Mutating an antibody Fv against a DUF4440 protein

The target is a DUF4440 domain-containing protein from Streptosporangiales, possibly just one domain of it: MVRHHRVIERWLSGAADPGEFAVFADAHDPGFELCAPDGRVLGAQDVLAEVRAAHGRAPGLTIDVRDVRVVAEAAGLQVVTYEEWHDGTSGRRATAVLSRGRWLHLQETRLPGGP

The site spans helices, strands and loops, mixing hydrophobic surface with charged side chains. The starting Fv is: VH: QVQLVQSGAEVKKPGSSVKVSCKASGGSISDTAVSWVRQAPGQGLEWMGWIDPFDGDTNYAQKFQGRVIITADESSNTAYMELNSLKSEDTAVYYCAKDINVLGFFPSGPSNGIFAIWGQGTMVTVSS VL: DIVLTQTPLSLPVSLGDQASISCRSSQSLLRSNGNTFLHWYLQKPGQSPKLLIYKVKYRHSGVPDRFSGSGSGTDFTLKISRVEAEDLGVYFCSQVDDSFRITFGAGTKLELK

Predicted starting complex, target first:
């Protein structure tokens, strides 16, 4: 969880070499779906394409993961909840389903901004 | 990549209202906050307020509270600023500006004031 | 509201000079989250402002490396290592407070001697 967000932070800020994208990509199940706060559902290919294209677009960006909880687990599946904060001001609450450590499903809701 | 195009210049009488539009192209109006900033002739920049178009939340500078209304229409990809009870000291160029955005599926919250994209400006002249 | 005081208000230079512009805030801009939302813009005559530096020191895409930002707390500086003709105009600092309200400095005009 925390390591995954470190990978994406490094990628977006430009601290990551191009070869490090594979680490981010390989963390996802081929059936991965993201349900964005605006209601769109994006598949693995769409998410990976947008993240790949965003390499180095946000120097100085910080991503902070808070309140990680495993809320259910069985048979190689985990359901995890957490908050994700960008620059300490833009937050979202997330529910993730992990299958054998790979991201299978992600649902996000926007939080009110924080000081 | 994202561009902001504003409506044309306006001449207004004192006591009237003006509504300036700010249309986004090449990206969504909703992915980051939209601010309005004005500049009186020969003067500096003055922030008026912002809207978070994702949820419609607004924040206005105290000076403009009660006179300014900032809105966004996702279907037309356009933000608006309406200034009421115009006075001669409201004569200025009015700019819209958007915060920096990196990922379109991550709509950001309130403005961090990182105005990466600016409209061309709209001159509003208030005279009798 | 947080007041930003820029000095000097006018900075006459020759091309190739080093230039330094100060922005001082009426209170600390260090957030509890460790960020400082202090930004710099250039407005060339007849143009909209353009973002140069954000969060004290990070250059926006396409900004030449002759521009650098520094500072902390209440005192911030924009430096231009070698002024070029395209750098002439008015420089503004801006900040975002804990209530997400924004203020600008009055501007510093960089102009030829």
């Amino acid at each position: 969880m925390v390591r995954h967000h470190r990978v994406i932070e490094r990628w977006l800020s430009g601290a990551a070499d191009p070869g490090e994208f594979a680490v981010f990509a390989d963390a996802h199940d081929p059936g991965f779906e993201l349900c964005a706060p605006d209601g769109r559902v994006l598949g693995a290919q769409d998410v990976l394409a947008e993240v790949r294209a965003a390499h180095g677009r946000a120097p100085g960006l910080t991503i902070d993961v808070r309140d990680v909880r495993v809320v259910a687990e069985a048979a190689g599946l985990q359901v995890v909840t957490y908050e994700e904060w960008h620059d300490g001001t833009s937050g979202r609450r997330a529910t993730a389903v992990l299958s054998r450590g790979r991201w299978l499903h992600l649902q996000e809701t926007r939080l009110p901004g924080g000081p | 990549q994202v561009q902001l195009v504003q409506s044309g210049a306006e001449v207004k009488k004192p006591g009237s209202s003006v509504k300036v539009s700010c249309k986004a192209s090449g990206g969504s109006i909703s992915d980051t906050a939209v601010s309005w900033v004005r500049q009186a002739p020969g003067q500096g920049l003055e922030w008026m307020g912002w809207i978070d178009p994702f949820d419609g939340d607004t924040n206005y500078a105290q000076k403009f509270q009660g006179r300014v209304i900032i809105t966004a229409d996702e279907s037309s990809n356009t933000a608006y600023m309406e200034l009421n009870s115009l006075k001669s000291e409201d004569t200025a160029v009015y700019y819209c500006a958007k915060d920096i955005n990196v990922l379109g599926f991550f709509p950001s919250g309130p403005s961090n004031g990182i105005f990466a994209i600016w409209g061309q400006g709209t001159m509003v002249t208030v005279s009798s | 509201d947080i007041v930003l005081t820029q000095t000097p208000l006018s900075l006459p230079v020759s091309l190739g000079d080093q230039a330094s512009i100060s922005c001082r805030s009426s209170q600390s801009l260090l957030r509890s989250n460790g960020n400082t939302f202090l930004h710099w813009y250039l407005q060339k005559p007849g143009q909209s402002p353009k973002l140069l530096i954000y969060k004290v020191k990070y250059r926006h895409s396409g900004v030449p490396d002759r521009f650098s930002g520094s500072g902390s707390g209440t005192d911030f500086t924009l430096k231009i290592s070698r002024v070029e003709a395209e750098d002439l105009g008015v420089y503004f600092c801006s900040q975002v407070d804990d209530s997400f309200r924004i203020t600008f400095g009055a501007g510093t005009k960089l102009e030829l001697k």

Every structure here, like every gain, loss or neutral effect, is a computational estimate rather than a measurement. Numbering is sequential along each chain; binder residues are marked VH or VL, and unmarked residues are the target's.

The starting Fv is the first template, the best design so far and the one receiving new mutations. Its CDR-H3 reaches from Leu12 and Leu34 to the loop around Thr89, CDR-H2 faces Arg110, and VL meets the loops around Pro59 and Asp87.

1. Taken together, VH p.Asp55Glu and VL p.Phe100Leu appear to strongly disfavor predicted binding. VH Asp55 forms a salt bridge with Arg110, which the longer glutamate only grazes despite having the same charge. VL Phe100 rests against Thr89 and Gly114, and the smaller leucine hardly reaches either. Both losses may contribute, and the template stays.

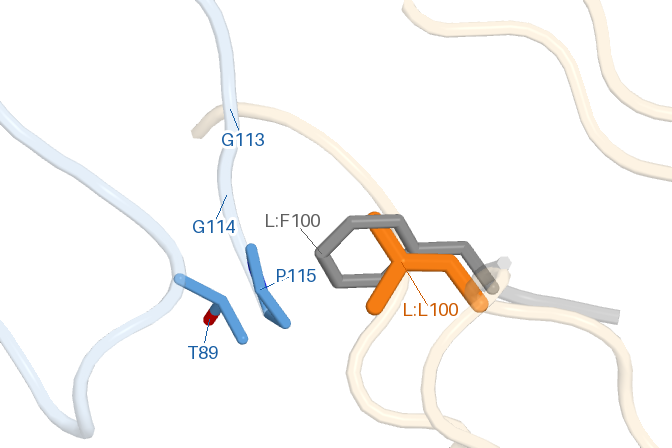
VL p.Phe100Leu near Thr89 and Gly114, with the old side chain gray, the new one orange and target residues blue. These views use one predicted model apiece and draw its polar contacts as dashes; some don't hold up in repeat predictions, and the text doesn't count them.

2. Following VH p.Asn101Ser and VH p.Phe106Trp, predicted binding is enhanced. VH position 101 makes no lasting contact before or after. VH Phe106 lies against His86, Arg92 and Glu108, whereas tryptophan keeps His86 and reaches Ile8, Leu12 and Ile63. These hydrophobic neighbors plausibly suit the larger ring, though its effect is not isolated. Both mutations enter the template.

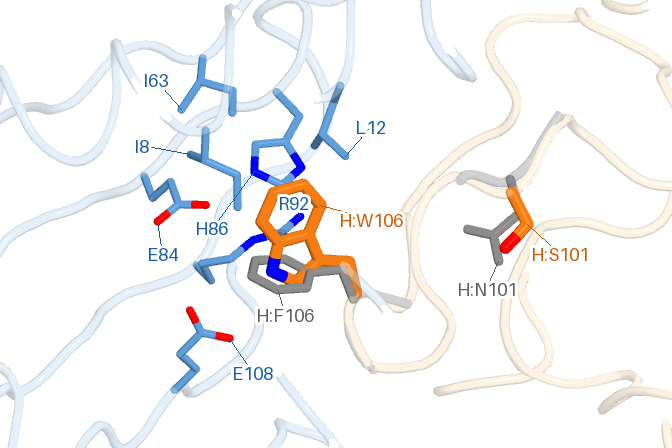
VH p.Phe106Trp and VH p.Asn101Ser, with Ile8, Leu12, Ile63 and His86.

3. VH p.Phe54Val with VH p.Phe105Leu is expected to weaken binding greatly. Valine keeps Arg110 but loses the ring's contacts with Pro37 and Asp38. Leucine retains Leu34, Leu42, Val47 and Glu50 and adds a backbone hydrogen bond to Arg40, yet neighboring VH Trp106 leaves Ile8, Leu12 and Ile63. Shrinking these side chains may disturb packing beyond their own positions. Neither is kept.

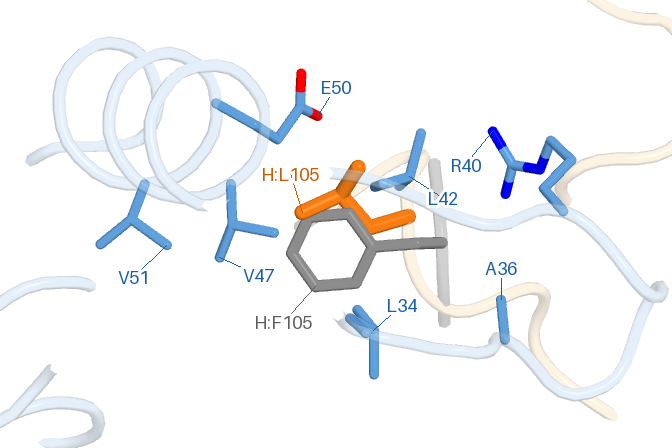
VH p.Phe105Leu among Leu34, Arg40, Leu42, Val47 and Glu50.

4. As a pair, VH p.Ile100Arg and VL p.Asn33Lys appear to favor modelled binding. Where isoleucine only brushes Arg57, arginine contacts Ala58 and forms a salt bridge with Asp87. Lysine gives up asparagine's hydrogen bonds to the Asp87 and Pro115 backbones and sits near the similarly charged Arg66. The new bridge may outweigh that cost. Both are carried forward.

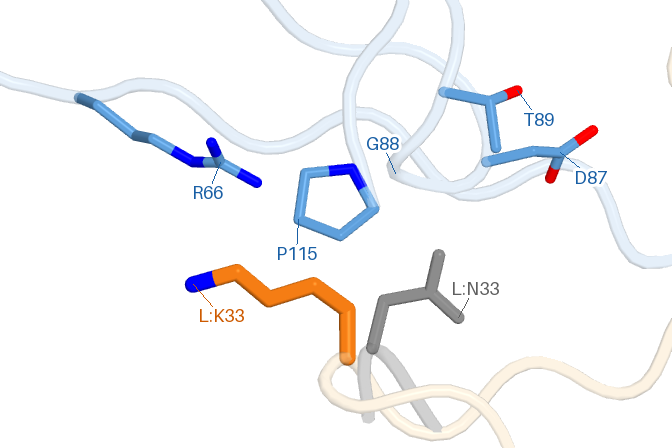
VL p.Asn33Lys, with Arg66, Asp87, Gly88 and Pro115.

5. After VH p.Val102Ile, p.Leu103Tyr and p.Pro110Ile, plus VL p.Asn35Leu, computed binding is sharply reduced. The isoleucines add contacts with Leu61 and Thr89, respectively. However, the bulkier VH Tyr103 loses Glu50 and Val51, VL Leu35 cannot make asparagine's hydrogen bond to the Asp87 backbone, and VH Trp106 again leaves its hydrophobic partners. The added packing seems insufficient compensation, and the template stands.

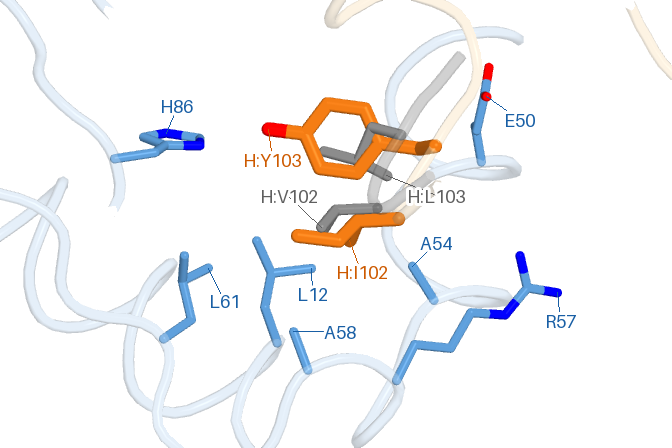
VH p.Val102Ile and VH p.Leu103Tyr near Leu12, Glu50, Ala58 and Leu61.

6. VH p.Ser111Phe and VH p.Gly113Phe are expected to weaken binding substantially. Neither original residue holds a steady contact. VH Phe111 now meets Thr89 and the target's Gly113, while VH Phe113 finds no partner, and VH Arg100 loses Ala58 and its Asp87 bridge. Replacing a flexible glycine with a bulky ring may reshape the loop. The design is set aside.

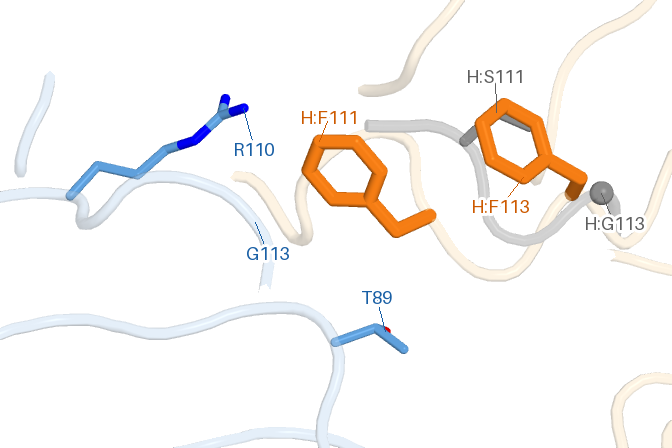
VH p.Ser111Phe and VH p.Gly113Phe, with the target's Thr89, Arg110 and Gly113.

7. In combination, VH p.Asp52His and VL p.Arg31Lys appear to disfavor predicted binding. Histidine touches Arg110 and hydrogen-bonds to it, but a mostly neutral ring is probably a poor substitute for aspartate's salt bridge. Lysine loses arginine's glancing contacts with Thr89, Gly114 and Pro115. The template is unchanged.

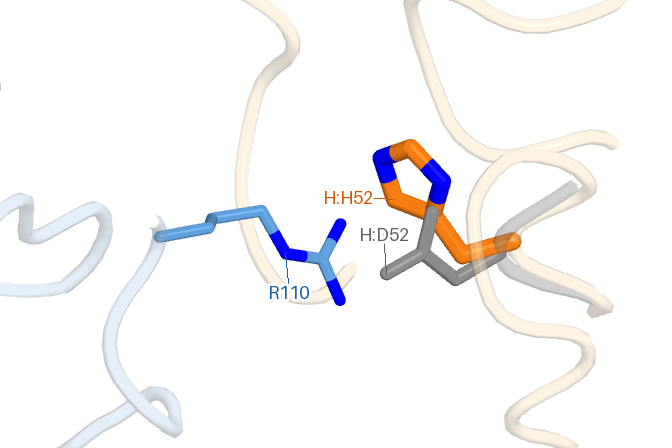
VH p.Asp52His beside Arg110.

8. Following VH p.Gly104Ser with VL p.Arg31Asp, p.Lys33Thr and p.Tyr58Arg, modelled binding is reduced. Serine preserves glycine's backbone hydrogen bonds to Arg40 and Glu50 and adds a side-chain bond to Glu50. Threonine exchanges the like-charge encounter with Arg66 for contacts with Gly88 and Pro115. Against these apparent gains, VL Asp31 loses faint contacts and VL Arg58 loses Pro59. The contacts do not clearly explain the decline, and nothing is kept.

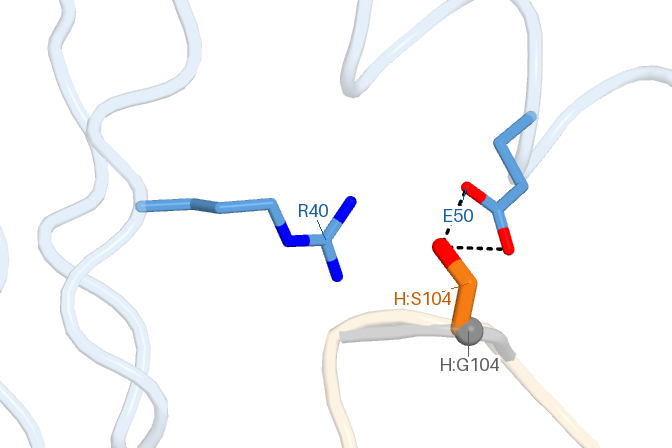
VH p.Gly104Ser, with Arg40 and Glu50.

9. VH p.Asp52Arg with VL p.Asn35Arg is expected to weaken binding. VL Arg35 keeps asparagine's bond to the Asp87 backbone, adding a hydrogen bond to Thr62 and a salt bridge with Asp64. VH Arg52, however, replaces the bridge to Arg110 with a like charge, a repulsion that probably outweighs those gains. The template stays.

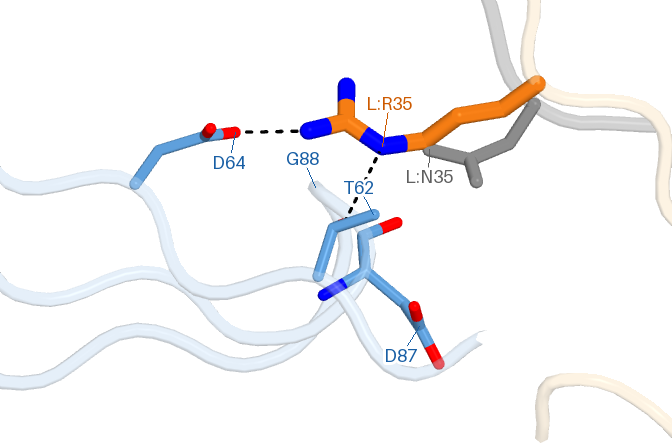
VL p.Asn35Arg near Thr62, Asp64, Asp87 and Gly88.

10. Taken together, VH p.Phe54Gln, p.Val102Phe and p.Phe105Ile with VL p.Arg31Leu appear to strongly disfavor computed binding. Glutamine loses Pro37 and Asp38, as valine does in design 3, suggesting that a broad ring fits better there. VH Phe102 gains Leu61 but drops a backbone bond to Arg57, VH Ile105 loses Val47 while gaining a backbone bond to Glu50, and VL Leu31 makes no stable contact. All four are discarded.

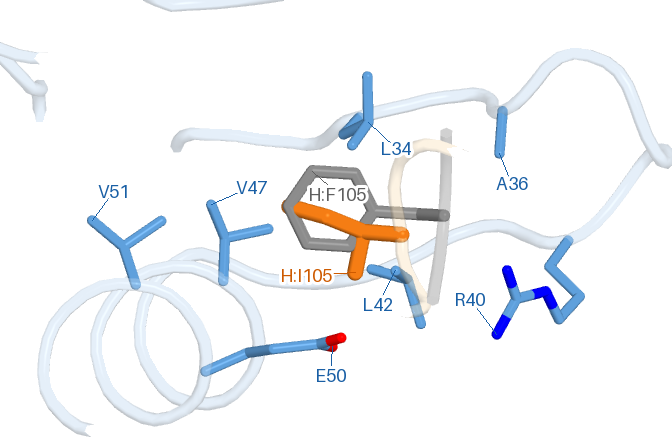
VH p.Phe105Ile among Leu34, Leu42, Val47 and Glu50.

11. After VH p.Arg100Tyr and VL p.Tyr58Phe, predicted binding is essentially unaltered. VH Tyr100 trades Ala58 and the Asp87 bridge for contact with Arg57 and a hydrogen bond to its backbone, so that bridge seems replaceable. VL Phe58 still covers Pro59 and Gly60, suggesting that the ring matters more than the hydroxyl. The existing template is retained.

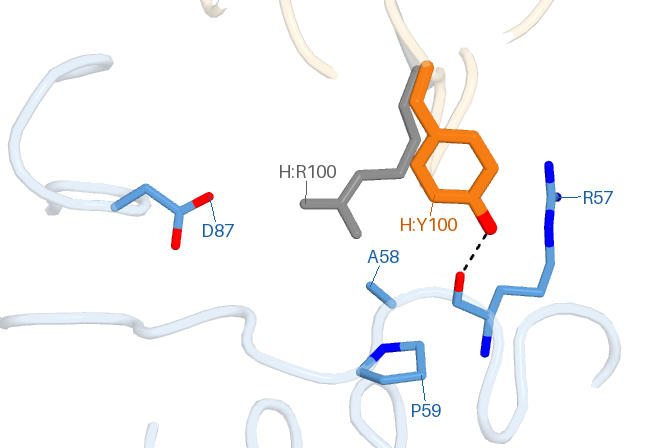
VH p.Arg100Tyr, with Arg57, Ala58, Pro59 and Asp87.

12. VH p.Asp52Thr, p.Asp55Arg, p.Leu103Tyr and p.Trp106Tyr are expected to weaken binding severely. Removing the aspartates eliminates both salt bridges to Arg110. VH Tyr103 again holds only Leu12, and the more polar VH Tyr106 lies against Pro37 and Arg92, away from tryptophan's hydrophobic partners. Any of these losses could matter, and the template stands.

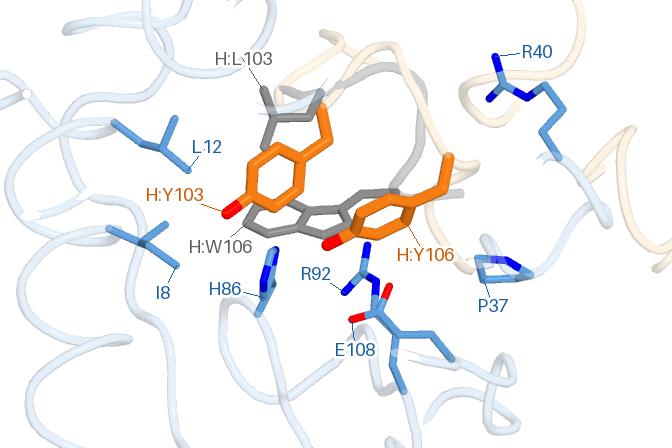
VH p.Trp106Tyr and VH p.Leu103Tyr near Ile8, Leu12, Pro37 and Arg92.

13. As a group, VH p.Asp57Glu, p.Gly104Lys, p.Pro107Asn and p.Ser111Phe appear to favor predicted binding. VH position 57 still has no steady partner. Lysine keeps the backbone bonds to Arg40 and Glu50 and lies along Glu50. Asparagine retains proline's contact with Pro37 and, being polar, hydrogen-bonds to Asp38, while its backbone bonds to Arg110. Unlike serine, phenylalanine covers Thr89, Ser90, Arg110 and Gly113. These additions seem to outweigh the salt bridges lost by VH Asp55 and VH Arg100. All four enter the template.

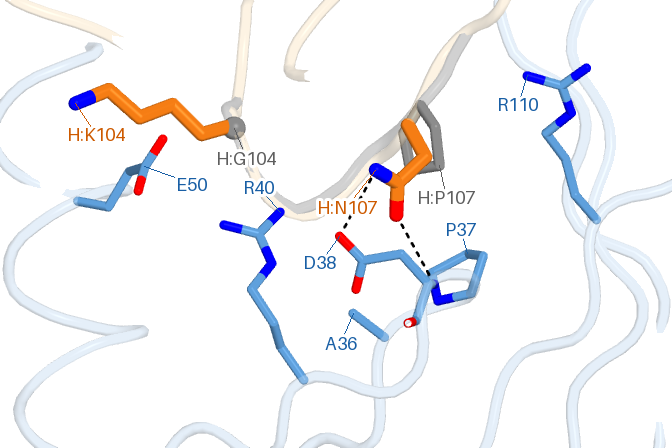
VH p.Pro107Asn and VH p.Gly104Lys, with Pro37, Asp38, Arg40, Glu50 and Arg110.

14. Following VH p.Lys104Tyr and VH p.Trp106Gln, modelled binding is greatly reduced. Tyrosine reproduces lysine's contacts, but glutamine abandons Leu12, Leu61, Ile63 and His86 and engages only Arg92. Loss of the large hydrophobic ring is the likelier cause, although the two mutations are not separated. Neither is kept.

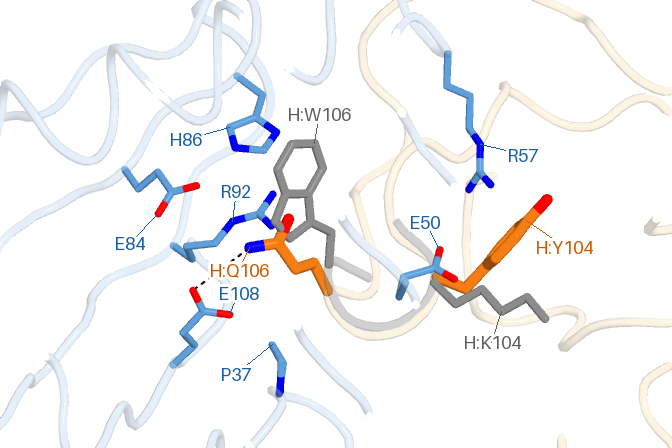
VH p.Trp106Gln and VH p.Lys104Tyr near Glu50, His86 and Arg92.

The best overall is design 13, which also carries the mutations of designs 2 and 4. It has a confidently modelled interface and is predicted to bind far better than the starting Fv: VH: QVQLVQSGAEVKKPGSSVKVSCKASGGSISDTAVSWVRQAPGQGLEWMGWIDPFDGETNYAQKFQGRVIITADESSNTAYMELNSLKSEDTAVYYCAKDRSVLKFWNSGPFNGIFAIWGQGTMVTVSS VL: DIVLTQTPLSLPVSLGDQASISCRSSQSLLRSKGNTFLHWYLQKPGQSPKLLIYKVKYRHSGVPDRFSGSGSGTDFTLKISRVEAEDLGVYFCSQVDDSFRITFGAGTKLELK

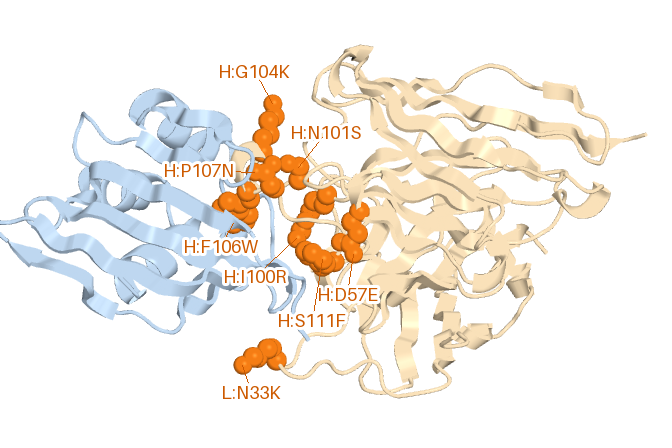
The final complex, with the target pale blue, the binder pale orange and side chains that differ from the start as orange spheres.

Because mutations always come in groups, the preferences of individual positions are inferred. The predictions favor a hydrophobic center in CDR-H3: VH Val102 and VH Leu103 against Leu12, VH Phe105 against Leu34, Leu42 and Val47, and VH Trp106 reaching Leu12, Leu61 and Ile63. Around it, they favor an acid at VH 52 facing Arg110, an aromatic ring at VH 54 over Pro37 and Asp38, and possibly a hydrogen-bonding side chain at VH 107 alongside a ring at VH 111. On the light chain, VL Asn35 and VL Lys55 supply polar partners for Asp87, and either tyrosine or phenylalanine at VL 58 covers Pro59.

The predictions argue against neutralizing or reversing the charge at VH 52, shrinking the aromatics at VH 54, 105 and 106, and placing tyrosine at VH 103 or phenylalanine at VH 113. New contacts seem most useful when the hydrophobic center and the bridge from VH Asp52 to Arg110 survive.